Biochemist: The target is coactosin-like protein: MATKIDKEACRAAYNLVRDDGSAVIWVTFKYDGSTIVPGEQGAEYQDFIQECTDDVRLFAFVRFTTGDAMSKRSKFALITWIGENVSGLQRAKTGTDKTLVKEVVQVPSASADDETCDAESPSLFRAHL

The starting nanobody, numbered sequentially along its chain, is: EVQLLESGGGLVQPGGSLRLSCAASGRAPSISMTGWFRQAPGKGREFVATIRTSDGSTYYGDSVKGRFTISRDNSKNTAYLQMNSLRAEDTAVYYCAAQYAYTKGYRDPLMYAYWGQGTQVTVSS

Structural biologist: The structures are computed rather than measured, so every effect on binding is a prediction.

Biochemist: What does A101H do to the interaction with the target?

Structural biologist: It is predicted to loosen it greatly. The binder's Ala101, in CDR3, rests against Glu40 and Gln41 on a target strand. With histidine there, no reliable complex emerges, perhaps because the ring needs more room than a methyl group. The starting sequence remains the baseline.

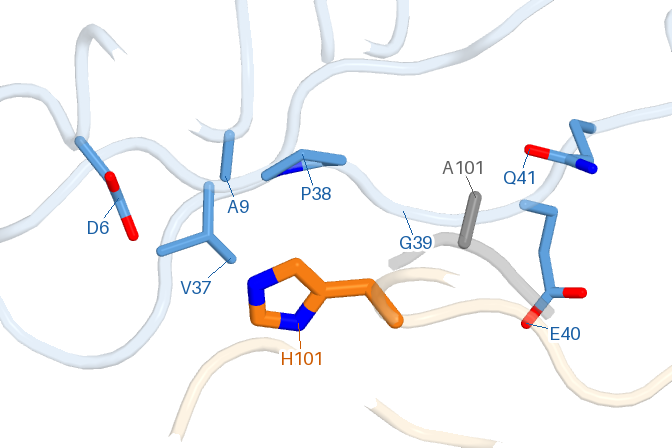
A101H beside target Pro38, Gly39, Glu40 and Gln41, with the old side chain gray, the new one orange and target residues blue. In every panel, a dashed line is a polar contact in that particular model; the text follows the consensus of the predictions, so the two can differ.

Biochemist: Could S30L/A101L weaken the interaction?

Structural biologist: Yes, it likely weakens it severely. Leucine cannot make the hydrogen bond that Ser30, in the binder's CDR1, gives to target Asp6, and it also adds bulk at 101. The model finds no convincing placement, and I can't divide the blame. Neither swap is kept.

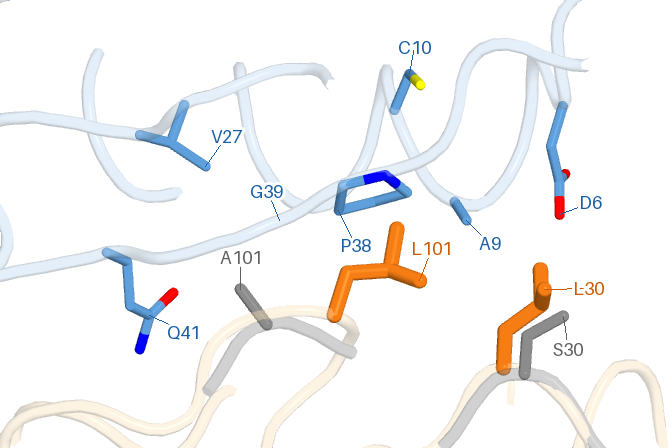
S30L/A101L laid onto the earlier design's pose, near target Asp6, Pro38, Gly39 and Gln41.

Biochemist: Is the R27V variant worth synthesizing for tighter binding?

Structural biologist: Probably not; predicted binding looks unchanged. Arg27 in CDR1 forms salt bridges with the target's Asp6 and Glu8. Valine gives these up but still lies against Glu8. Exposed charge pairs compete with water, which may explain why they seem dispensable. The baseline keeps arginine.

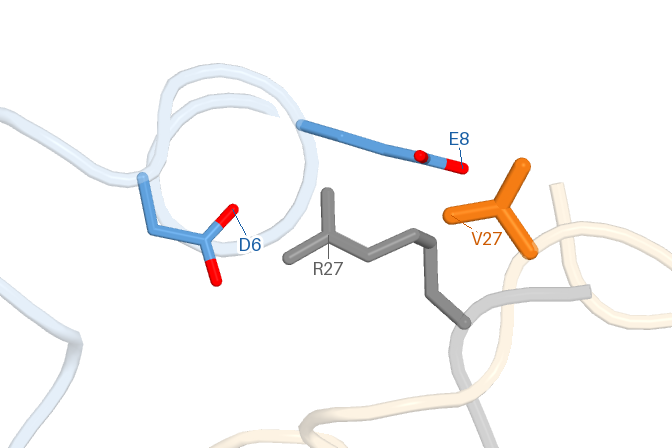
R27V with target Asp6 and Glu8.

Biochemist: Is I31L favourable or unfavourable for binding?

Structural biologist: Favourable, according to the prediction. Neither isoleucine nor leucine at this CDR1 position touches the target consistently, so contacts don't explain the gain. Moving the side chain's branch away from the backbone might help the loop settle. This design becomes the baseline.

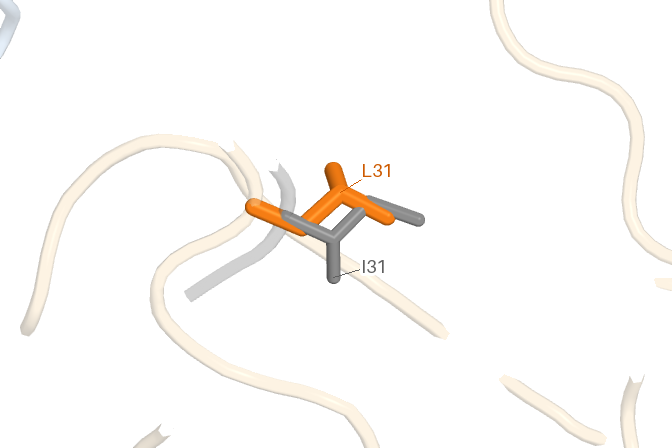
I31L, with no target residue close enough to be drawn.

Biochemist: Does L110I/A113W make this a weaker binder?

Structural biologist: Yes, a much weaker one is expected. The binder's Leu110 sits against Ala23 in a target loop, and its Ala113 against Leu16 in a target helix. The variant has no dependable bound arrangement. Tryptophan may crowd Leu16, or isoleucine may fit poorly, but neither swap appears alone. The baseline stands.

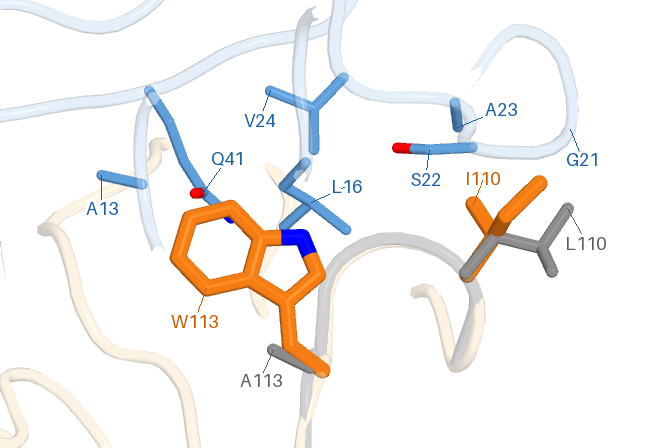
L110I/A113W laid onto the earlier design's pose, near target Leu16, Ala23 and Val24.

Biochemist: How does A101W/Y102V affect the interaction?

Structural biologist: It should loosen it drastically. The binder's Tyr102 hydrogen-bonds backbone to backbone with target Gly39 and Gln41, as paired strands do, and leans on Glu40. After the swaps, the model cannot place the binder with confidence. Valine could in principle keep those backbone bonds, so I suspect the tryptophan, given A101H, though this pair can't settle it. Both are dropped.

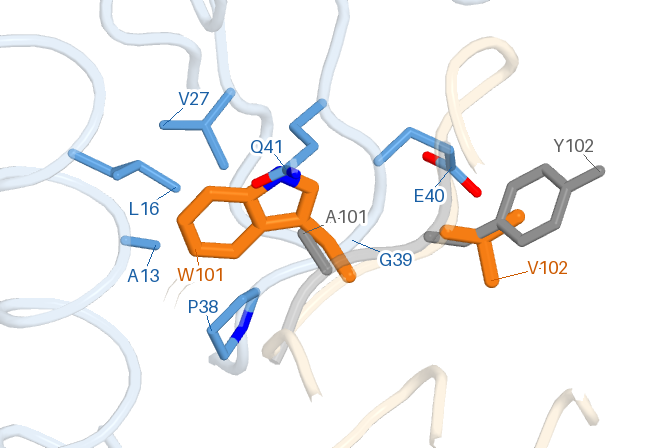
A101W/Y102V laid onto the earlier design's pose, along target Pro38, Gly39, Glu40 and Gln41.

Biochemist: Might P29D/G105D weaken binding?

Structural biologist: Unlikely; it is predicted to strengthen it. Neither Pro29 in CDR1 nor Gly105 in CDR3 has a steady contact with the target, and the new Asp29 has none either. Asp105 lands near the target's Asp47, where like charges should repel. The binder's Gln99 also loses its hydrogen bond to target Gln41, and its Met111 loses some packing on Gln41 and Gly42.

Those contacts don't account for the improvement, and I can't credit either swap separately. Both join I31L in the baseline.

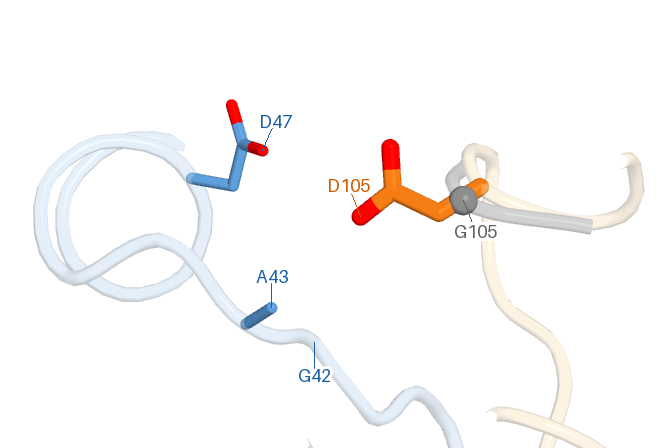
G105D near target Gly42, Ala43 and Asp47.

Biochemist: Would Q99V be worth making for tighter binding?

Structural biologist: Yes, the prediction says so. In this baseline, Gln99 in CDR3 rests against target Gln41 without hydrogen-bonding to it. Valine only grazes Gln41 and Leu16. With so little contact, the benefit may come from removing a polar group that lacks a target partner, or from steadying the base of the loop. Val99 is carried forward.

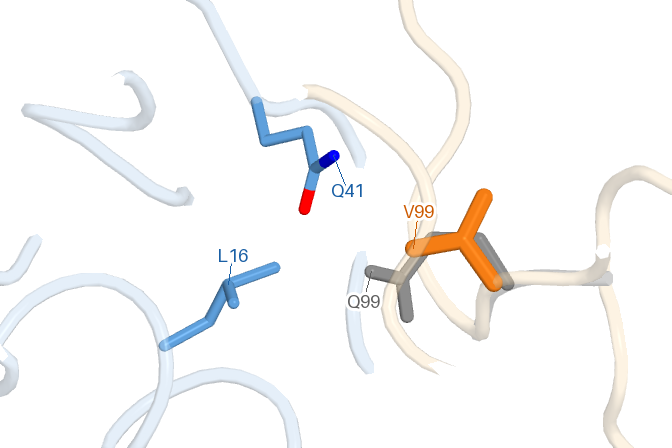
Q99V with target Leu16 and Gln41.

Biochemist: Is A101G favourable or unfavourable?

Structural biologist: Strongly unfavourable in the model. The binder loses alanine's packing against target Glu40 and Gln41, and glycine merely brushes Pro38, Gly39 and Gln41. Since the designs with larger residues here also fare badly, I infer a close fit that a methyl group just fills. Glycine may also make the backbone too flexible. Ala101 stays.

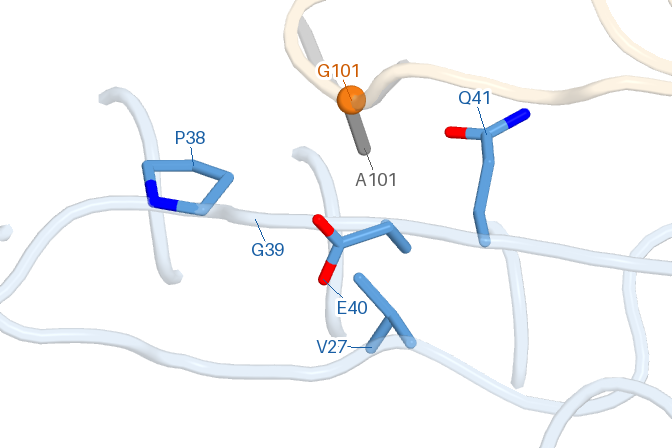
A101G beside target Val27 and the stretch from Pro38 to Gln41.

Biochemist: Can you tell me whether R52H makes it a weaker binder?

Structural biologist: Not weaker, just equivalent, as predicted. Arg52 in CDR2 only skims the target's Glu40, and histidine makes no lasting contact. The opposite charges apparently meet too loosely to contribute much. The baseline is unchanged.

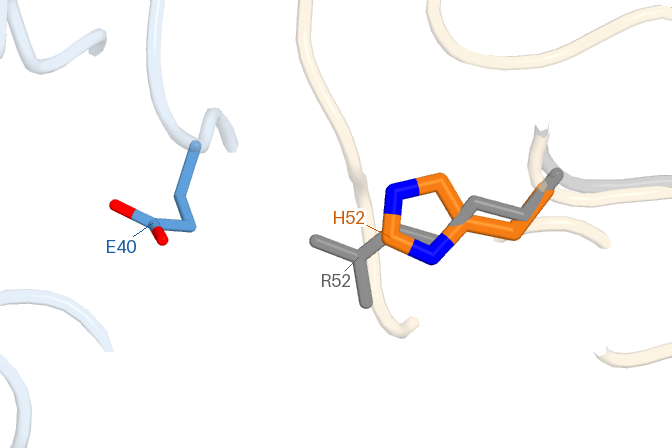
R52H with target Glu40.

Biochemist: What does M111Q do to the interaction?

Structural biologist: Nothing notable; the computed interaction holds. In the baseline, the binder's Met111 lies against target Ala23 and Val24, is back against Gly42, and hydrogen-bonds through its backbone to Gln41. Glutamine loses that packing, but keeps the backbone bond and adds a side-chain bond to Gln41. The binder's Asp105 also gains a hydrogen bond to the backbone of target Ala43. Polar contacts may be compensating for nonpolar ones. Methionine is retained.

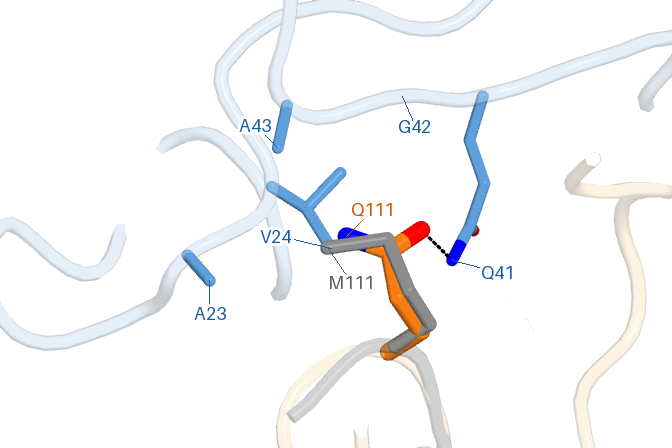
M111Q among target Ala23, Val24, Gln41, Gly42 and Ala43.

Biochemist: Could Y100E weaken the interaction?

Structural biologist: Unlikely; it should stay similar. The ring of Tyr100 in CDR3 covers Ala9 and Ala12 on a target helix, along with Pro38. Glutamate keeps only the Pro38 contact. Elsewhere, the binder's Ser30 loses its bond to target Asp6, while its Asp105 bonds to the backbone of target Ala43. Either the ring contributes less than it appears to, or that new bond offsets the losses. The baseline keeps tyrosine.

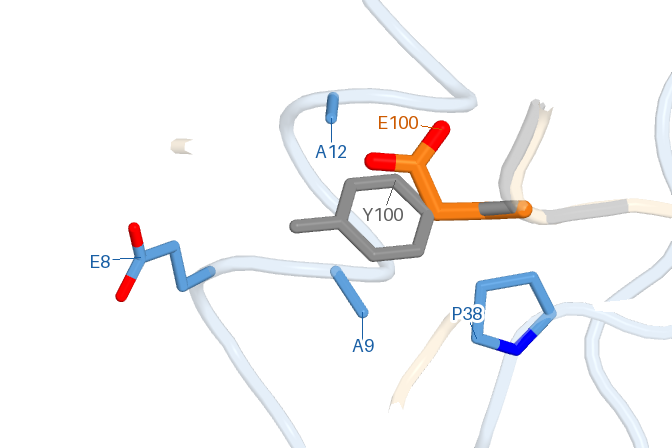
Y100E with target Glu8, Ala9, Ala12 and Pro38.

Biochemist: If I want tighter binding, should I synthesize R27Q?

Structural biologist: Probably not; the prediction is about level. The binder's Arg27 here pairs with target Asp6 and lies against Glu8. Glutamine drops the salt bridge and keeps the packing, much as valine does. That again suggests the positive charge is optional. The swap isn't adopted.

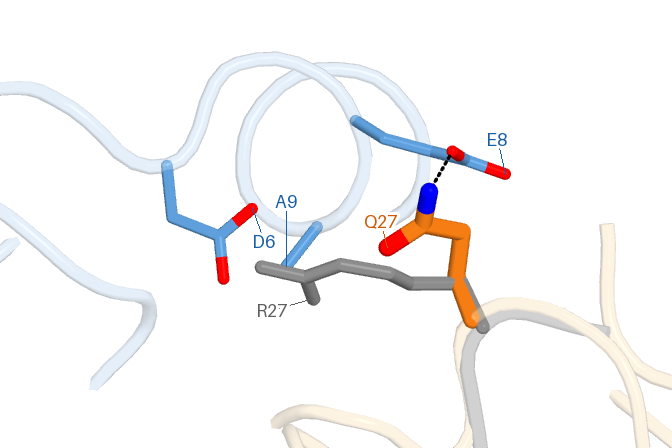
R27Q with target Asp6, Glu8 and Ala9.

Biochemist: Is Y102R favourable or unfavourable for binding?

Structural biologist: Neither; it looks neutral in the model. Arginine preserves tyrosine's backbone bonds to target Gly39 and Gln41 and its packing on Glu40. It adds contact with Gly39 and a salt bridge to Glu40, but also approaches the target's Lys30, a like charge. The bond from binder Asp105 to target Ala43 appears too. Attraction and repulsion may cancel, with the backbone pairing doing the main work. Tyr102 remains.

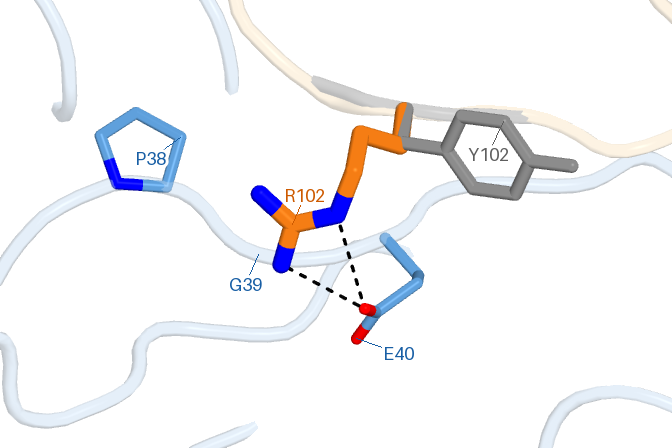
Y102R beside target Pro38, Gly39 and Glu40.

Biochemist: And does M111L make this a weaker binder?

Structural biologist: Yes, it is predicted to be weaker. Leucine keeps methionine's packing on target Ala23 and Val24 and the backbone bond to Gln41, but loses touch with Gly42. Glutamine loses more packing without a penalty, so that alone is an incomplete explanation. Branched leucine may fit less well than either unbranched chain, and it cannot offer glutamine's extra hydrogen bond. The baseline keeps Met111.

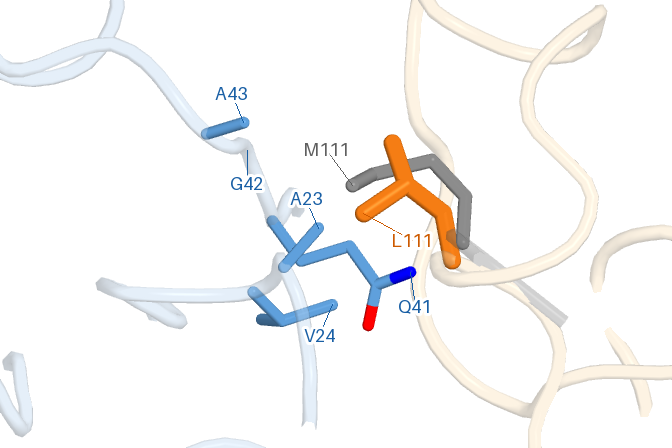
M111L among target Ala23, Val24, Gln41, Gly42 and Ala43.

Biochemist: Which design comes out best overall?

Structural biologist: The one carrying P29D/I31L/Q99V/G105D, which has a confidently modelled interface and is predicted to bind far better than the start. Its sequence is: EVQLLESGGGLVQPGGSLRLSCAASGRADSLSMTGWFRQAPGKGREFVATIRTSDGSTYYGDSVKGRFTISRDNSKNTAYLQMNSLRAEDTAVYYCAAVYAYTKDYRDPLMYAYWGQGTQVTVSS

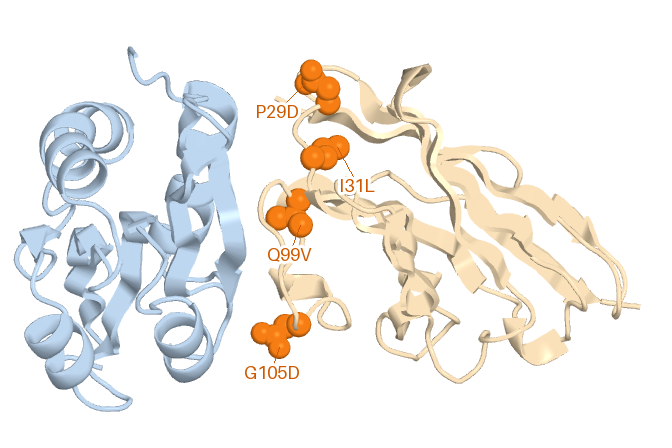
The final complex, with the target pale blue, the binder pale orange and side chains that differ from the start as orange spheres.

Biochemist: What does this target want from a binder?

Structural biologist: The predictions favor a CDR3 that lies closely along the target strand from Gly39 to Gln41. On the binder, that means alanine at 101, backbone pairing at 102 with either tyrosine or arginine, and Thr103 hydrogen-bonding to the backbone of target Gln41. Position 111 does best with an unbranched methionine or glutamine. Binder Lys104 pairs with target Asp47, while Leu110 and Ala113 meet the target's nonpolar Ala23 and Leu16, although none of these is varied alone.

The binder's positions 27, 52 and 100 tolerate the swaps tried. The predicted gains come from residues with little direct contact: leucine at 31, valine at 99, and the aspartates at 29 and 105 taken together. The models argue against glycine or bulky side chains at 101, leucine at 111, and the combination of isoleucine at 110 with tryptophan at 113.